# Substitutions in a minibinder against an exosome protein

The target was an exosome protein from unclassified Candidatus Bathyarchaeota.

Target sequence: MIVKDIVKSDVRGIHVRKKVVSIEISLFAHATEDPEKVKKAFQNILPSERIEEVTLRKRTLKGEYGNPIIHYKAKITKPEITEAVLRKIGDNLPQYDKEMLDWELKRRLEKGSLYLRLDKQAAYLEKYKLCNADPIRLRIRFKTSKIDEIRNICKELGMLP

Starting binder: MRDDDDEERLLLNSARVMVRQLRDRRRNPGWINRREARALLAALERDGKLAEVARALRSLLGE

Structure prediction before any mutation:
Amino acid sequence: MIVKDIVKSDVRGIHVRKKVVSIEISLFAHATEDPEKVKKAFQNILPSERIEEVTLRKRTLKGEYGNPIIHYKAKITKPEITEAVLRKIGDNLPQYDKEMLDWELKRRLEKGSLYLRLDKQAAYLEKYKLCNADPIRLRIRFKTSKIDEIRNICKELGMLP
Amino acid sequence: MRDDDDEERLLLNSARVMVRQLRDRRRNPGWINRREARALLAALERDGKLAEVARALRSLLGE
Repeated sequence: MIVKDIVKSDVRGIHVRKKVVSIEISLFAHATEDPEKVKKAFQNILPSERIEEVTLRKRTLKGEYGNPIIHYKAKITKPEITEAVLRKIGDNLPQYDKEMLDWELKRRLEKGSLYLRLDKQAAYLEKYKLCNADPIRLRIRFKTSKIDEIRNICKELGMLP
Repeated sequence: MRDDDDEERLLLNSARVMVRQLRDRRRNPGWINRREARALLAALERDGKLAEVARALRSLLGE
């Protein structure tokens, strides 16, 4: 019984890892924001022990009036890291937000990619909240484009009710 | 939905994003960097542009 339970747990994690291709993350730090706090908000949605394994690229852009904007971007392809990011979302997203995500799932899908938007300021406080205004943007690319399969993967990860 | 270039083009309204953020009563304490906010306000006053951003900055900074 004990050995059987341990093996089952490991196999379950492996199956989920094979179904996610990549996670692309981007966010902006506007001229009025502290860029180190915005960077911390990004780091807080990564598994804490894996932060150094994720390269965050940085570009300085100019807005329409010359105001500086920092654009942070990352792409995660290691299956153990993609799984951990998604499970952290599932562990921390409030039940109401999971229900909204489930309700809106079709609207957030495009050709096997699920688009999520998380609140930057909430993430800085280690909290998870869906947000439409100036978010942390995530593109989760799955191996399948079938909504029913994606819904089941997300439920297994804890991201949906 | 959109690639990174589309996101950069959406920032063409960065002034409106900043005004919304500056007026947000629920924003985290210290989310706005006050030193950088003062520097931005001074630059905007010299250029005479982004009047709504400048007004929001003055209001935030206690002016």

All structures and effects on binding were computed, and none was measured by experiment.

## N33→D

N33→D in the binder probably impaired binding. The loop asparagine had made a backbone-to-backbone hydrogen bond with target T32 and rested against target D34. The mutant could not be placed reliably, perhaps because, in this arrangement, the new carboxylate was repelled by D34. The starting design remained the current lead.

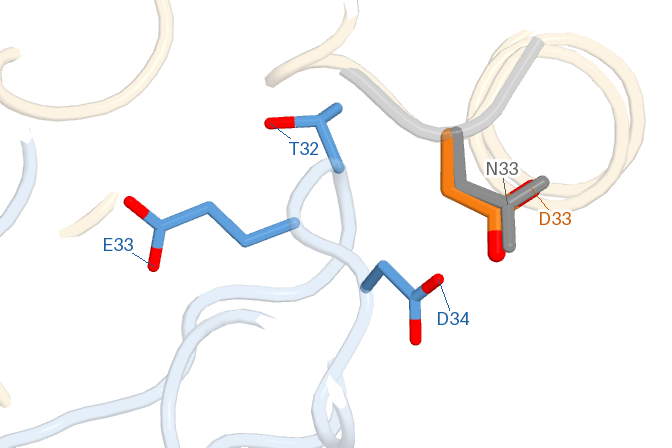
Binder N33→D, with the old side chain gray, the new one orange, and target T32, E33 and D34 blue. Each close-up shows one of several predicted models, with close polar atoms joined by dashes; the text counts only contacts that most of the models share.

## Q21→E

For Q21→E in the binder, the predicted verdict was weaker binding. On the first helix, glutamine had hydrogen-bonded to target T32 and E33. Glutamate bonded to target Q121 instead, but sat close to the target's acidic E33 and D134. Repulsion plausibly outweighed the new bond.

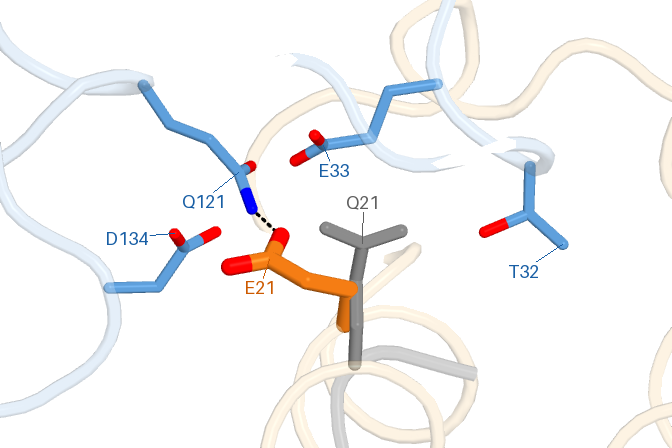
Binder Q21→E with target T32, E33, Q121 and D134.

## N33→H

N33→H, when placed in the current lead, shifted predicted binding sharply for the worse. No dependable model emerged to show whether the backbone bond to target T32 survived. A rigid imidazole ring may have fitted poorly where the two backbones met.

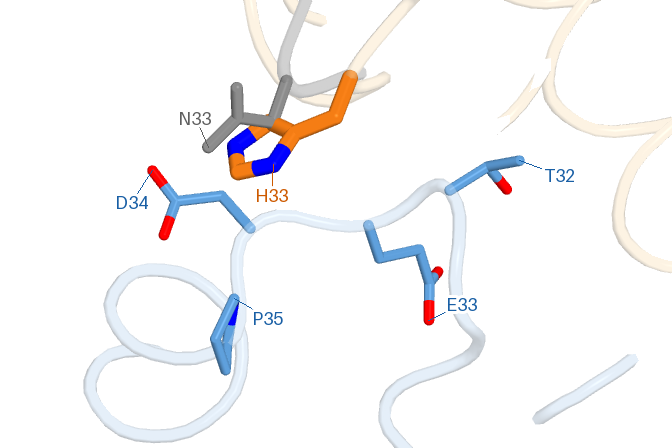
Binder N33→H with target T32, E33, D34 and P35.

## V17→R

V17→R probably impaired binding severely. This first-helix valine had nestled against target H30 and D134, and the mutant had no convincing docked position. Arginine can pair with aspartate, but there was presumably too little room for so long a side chain.

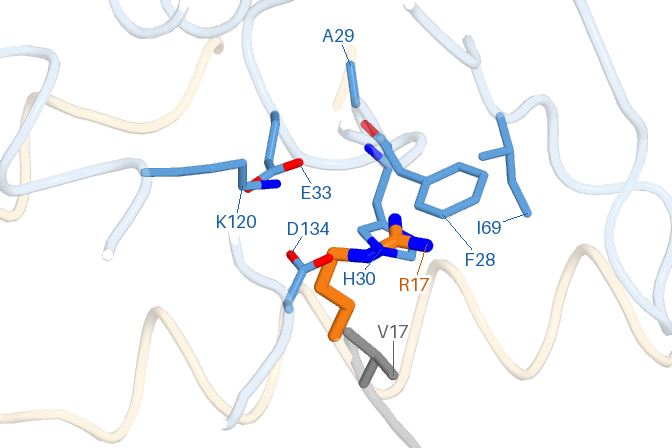
Binder V17→R, overlaid on the lead's pose, near target H30, E33 and D134.

## E8→A

The computed verdict on E8→A was that binding worsened. The first-helix glutamate had formed a salt bridge with target R59, whereas alanine made no lasting contact. Losing that charge pair was the likeliest cost, although binder S14 also gave up a hydrogen bond to target E64.

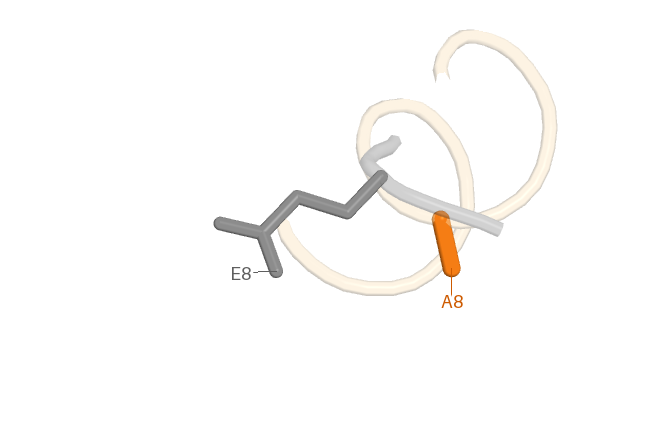
Binder E8→A, with the earlier binder superimposed on the mutant's pose.

## L50→I

Introduced into the current lead, L50→I moved predicted binding unfavorably. The loop leucine had leaned on target Y65, and the mutant's placement was uncertain. Isoleucine is similarly hydrophobic but branches nearer the backbone, which suggested a problem of shape or loop conformation.

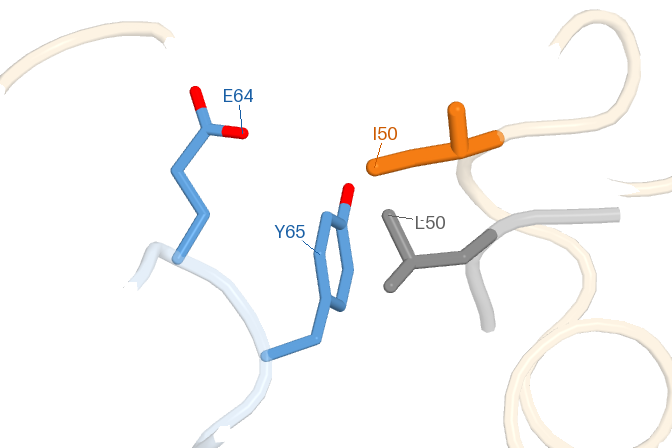
Binder L50→I beside target E64 and Y65.

## W31→K

W31→K probably weakened binding a great deal. From the binder's loop, tryptophan had hydrogen-bonded to target E33 and lodged among target E33, K37, V38, K120, Q121 and Y124. Lysine gave no trustworthy complex. A thin, charged chain presumably could not replace the broad indole ring against the nonpolar parts of those residues.

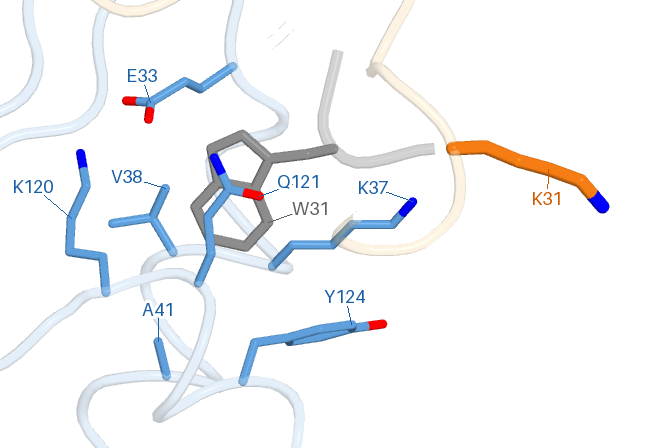
Binder W31→K, overlaid on the lead's pose, among target E33, K37, V38, K120, Q121 and Y124.

## N33→R

With N33→R in the binder, the modelled verdict was poorer binding. Arginine preserved the backbone bond to target T32 and the contact with D34, and added packing against target E33. Elsewhere, binder N28 lost its packing against target Q121, and binder R27 approached the like-charged target K129. Those changes may have cancelled any benefit of a positive charge beside the acidic loop.

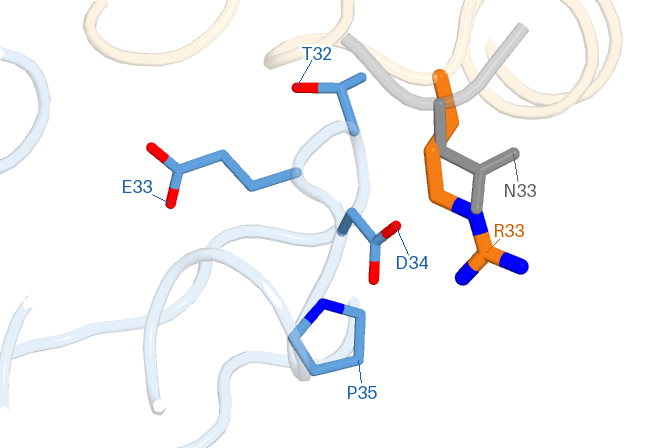
Binder N33→R with target T32, E33, D34 and P35.

## S14→R

S14→R, set into the current lead, lowered predicted binding substantially. The small first-helix serine had hydrogen-bonded to target E64 and N67, and the mutant found no well-defined position. Arginine likely crowded a spot where the helix ran close to the target.

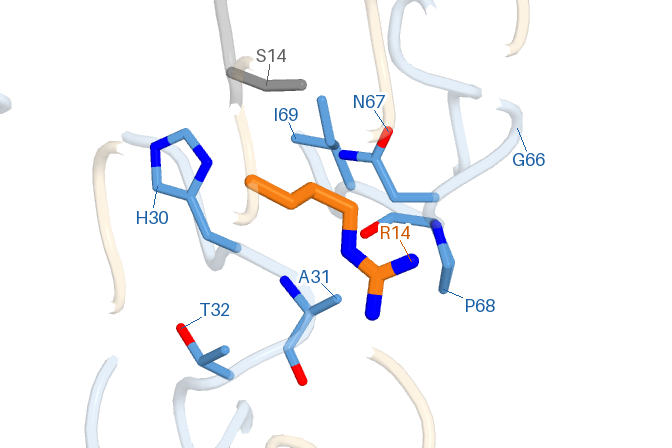
Binder S14→R, overlaid on the lead's pose, near target H30, A31, N67 and I69.

## S14→F

S14→F probably impaired binding greatly as well. Phenylalanine removed serine's hydrogen-bonding hydroxyl, and again the complex was poorly defined. A charged and an aromatic replacement faring alike pointed to bulk, lost polar contacts or both.

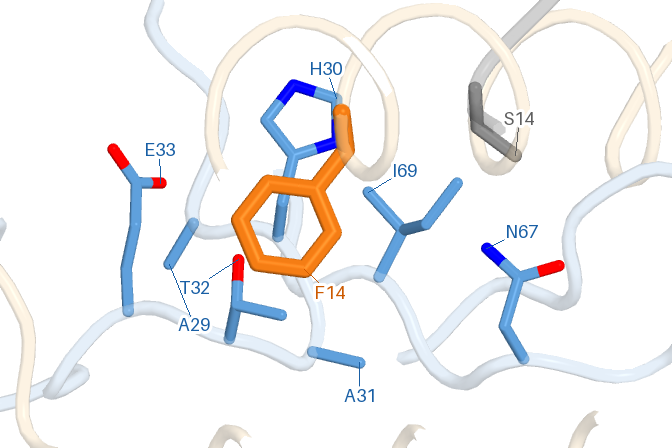
Binder S14→F, overlaid on the lead's pose, near target H30, T32, N67 and I69.

## I32→V

The predicted verdict for I32→V was reduced binding. The loop isoleucine had packed against target T32, which valine, a carbon shorter, only grazed. Looser packing may explain the result, along with a lost hydrogen bond between binder S14 and target E64.

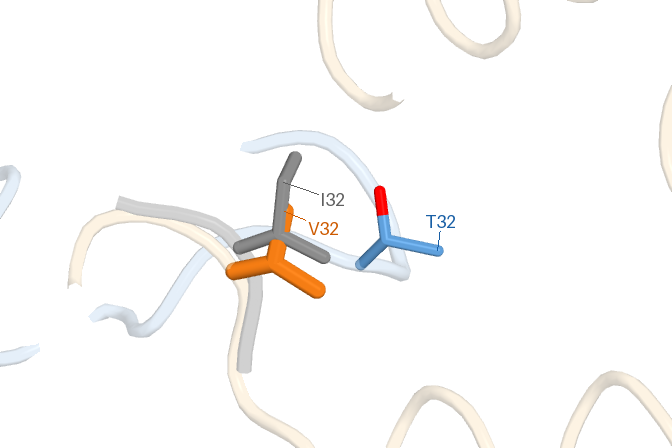
Binder I32→V beside target T32.

## M1→L/V17→N/R27→H

M1→L/V17→N/R27→H, when placed in the current lead, shifted modelled binding unfavorably. Binder M1 had lacked a steady partner and R27 had only brushed target Q121, while V17 had sat against target H30 and D134. That made the polar asparagine the natural suspect, but the mutant lacked a reliable structure and the three effects could not be separated.

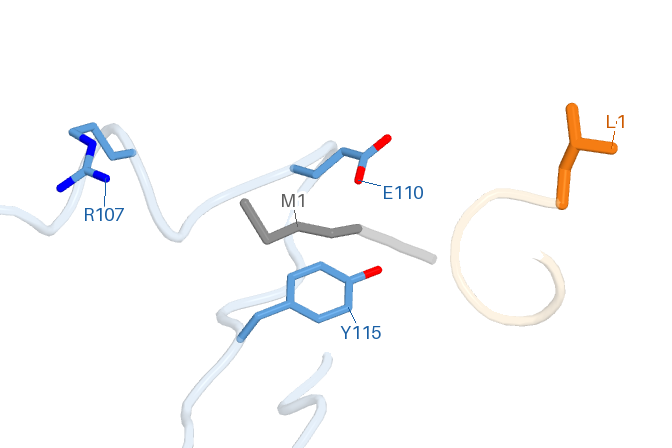
Binder M1→L, overlaid on the lead's pose, with target R107, E110 and Y115.

## D4→L/L22→H/L50→F

D4→L/L22→H/L50→F probably did considerable harm to binding. Each original residue had a partner: D4 formed a salt bridge with target K73, L22 touched target T32, and L50 lay against target Y65. Leucine could not keep the salt bridge, and both new rings altered the packing surface. With no credible model of the complex, no single substitution could be blamed.

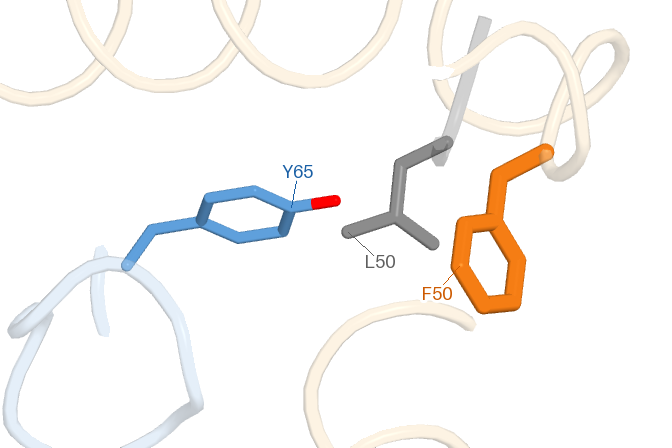
Binder L50→F beside target Y65.

## A15→M/R27→F/W31→V

For A15→M/R27→F/W31→V, the computed verdict was much weaker binding. Binder A15 had made a backbone hydrogen bond to target E64 and touched Y65, while binder R27 was peripheral. The mutant's position was unresolved. Valine was presumably too small for the tryptophan's pocket, consistent with W31→K, though the other substitutions may have contributed.

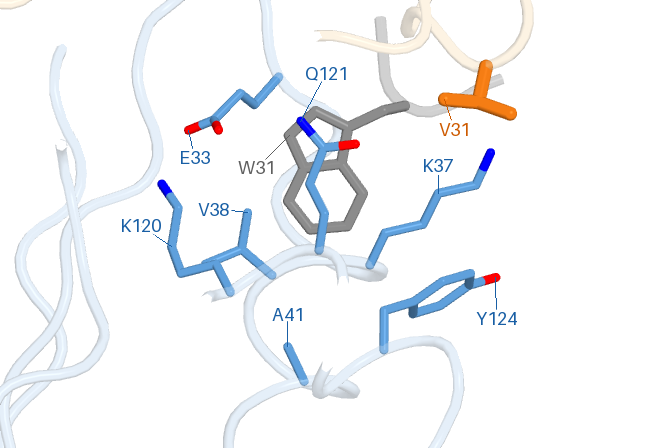
Binder W31→V, overlaid on the lead's pose, among target E33, K37, V38, K120, Q121 and Y124.

## L40→V

In the current lead, L40→V shifted predicted binding for the worse. This second-helix leucine had only skimmed target A31 and T32, yet the mutant could not be docked with confidence. Such light contacts did not explain the result.

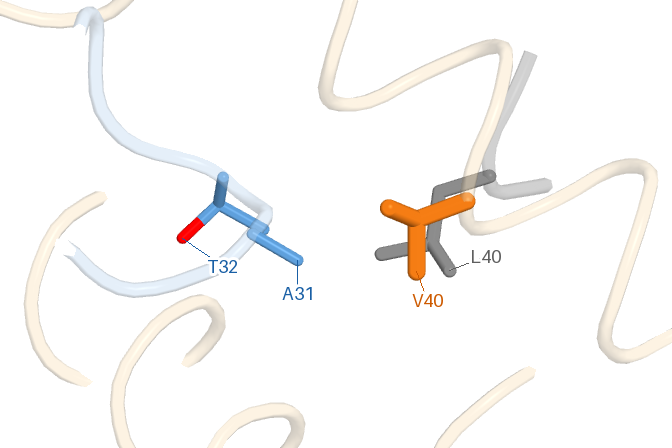
Binder L40→V, overlaid on the lead's pose, with target A31 and T32.

## L12→F/R27→M/L50→R

L12→F/R27→M/L50→R probably made little difference to binding. Binder positions 12 and 27 stayed at the fringe, near target E64 and Q121 respectively, and R50 hardly reached target Y65, where leucine had packed. Binder S14 lost its hydrogen bonds to target E64, while binder N28 gained a hydrogen bond to target Q121 and contact with Y124. Gains and losses may have balanced, and the starting design stayed in the lead.

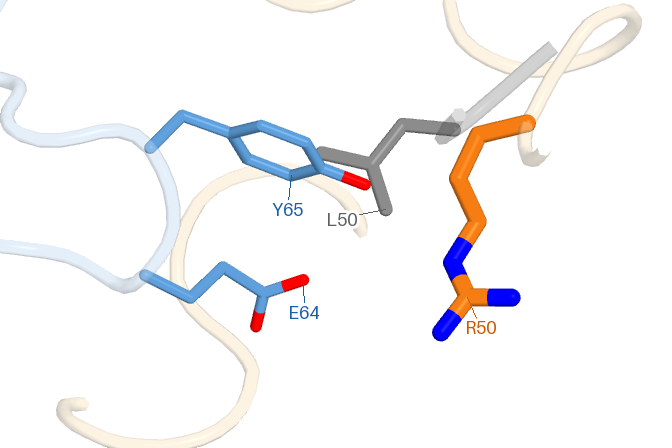
Binder L50→R near target E64 and Y65, with the earlier binder superimposed on the mutant's pose.

## M18→A

The predicted verdict on M18→A was improved binding. Methionine had extended from the first helix onto target H30 and N67, whereas alanine made a backbone hydrogen bond to target T32. Binder R25 gained a salt bridge with target E33, and binder Q21 exchanged its hydrogen bond to that residue for packing against target D134. Some packing by binder V17 and I32 was lost, but removing the long side chain apparently let the helix settle more favorably against the target loop. This mutant became the current lead.

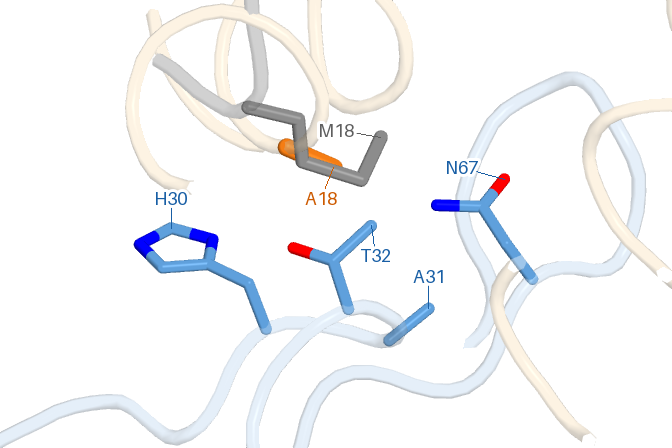
Binder M18→A with target H30, A31, T32 and N67.

## Q21→N/N33→D/E36→A

Q21→N/N33→D/E36→A, added to the current lead, shifted predicted binding strongly for the better. Binder Q21 had lain against target H30 and D134, while the shorter asparagine merely brushed target Q121. Binder D33 retained the backbone bond to target T32 and traded packing against target E33 for a hydrogen bond to target N67. On the second helix, E36 had contacted target A31 and P68, and alanine now met target G66 and N67.

The binder as a whole also moved. Its E7 switched salt-bridge partners from target R59 to K62, and its L10 left target F28 and H30 for L61. N33→D alone had been unfavorable in the starting design, so the smaller residues at binder positions 18, 21 and 36 may have allowed a pose that suited aspartate. No one substitution could take the credit, and all three were carried forward.

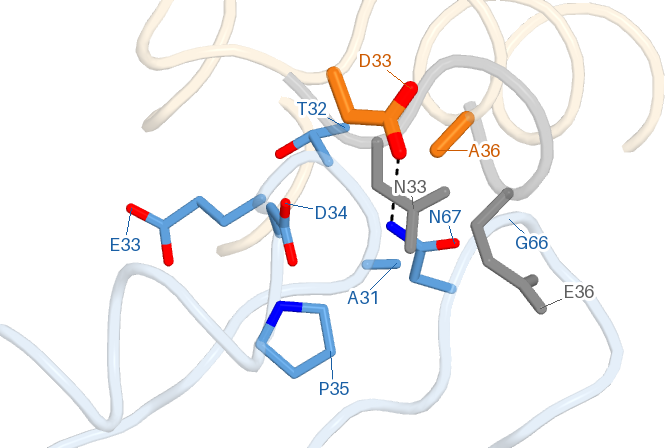
Binder N33→D/E36→A with target A31, T32, E33, D34, G66 and N67.

## S14→E/V17→I/N28→V

S14→E/V17→I/N28→V probably left binding about where it was. Glutamate kept serine's packing against target H30 and A31 and its bond to the A31 backbone. It lost a backbone bond to target T32, but hydrogen-bonded to H30 and reached target Y65 and I69, so a longer side chain seemed tolerable in this pose. Isoleucine held valine's contacts with target H30 and D134, though not E33. Binder V28 preserved the backbone bond to target Q121 and added packing against target K37, Q121, Y124 and L125.

Losses elsewhere, including the salt bridge from binder R27 to target D119, may have offset these gains. The substitutions were not kept.

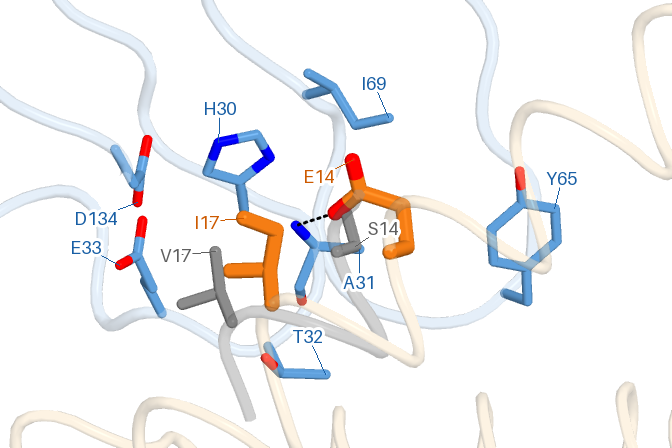
Binder S14→E/V17→I with target H30, A31, Y65, I69 and D134.

## The final design and what the target favored

The best design overall carried M18→A/Q21→N/N33→D/E36→A and was predicted to bind far better than the start, with a confidently modelled interface.

Final binder: MRDDDDEERLLLNSARVAVRNLRDRRRNPGWIDRRAARALLAALERDGKLAEVARALRSLLGE

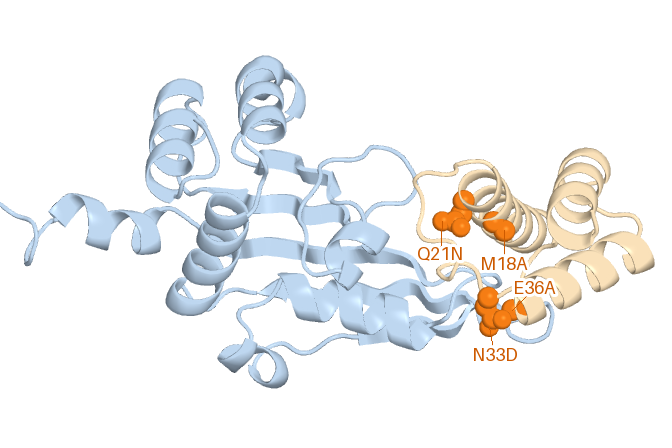
The final complex, with the target pale blue, the binder pale orange and the side chains that differ from the start as orange spheres.

The predictions favored a binder fitted closely around the target loop from H30 to D34. That meant compact side chains on the binder's first helix: serine at 14, a small hydrophobic residue at 17 and alanine at 18. In the binder's loop, they favored tryptophan at 31, in the pocket lined by target K37, V38 and Y124, and a backbone bond from position 33 to target T32. Aspartate suited that position in the company of binder A18, N21 and A36. Around this core, binder E7 and R27 paired with target K62 and D119, binder L10 covered target L61 and I69, and binder L11, L40, A43 and D47 gathered around target Y65.

The models argued against replacing binder W31, or putting arginine or phenylalanine at 14, arginine at 17, glutamate at 21, or histidine or arginine at 33. In the starting pose, they also disfavored removing the charge at binder position 8 and even conservative swaps at 32, 40 and 50. The predicted gains came from designs that trimmed selected side chains facing the target loop while keeping the tryptophan anchor.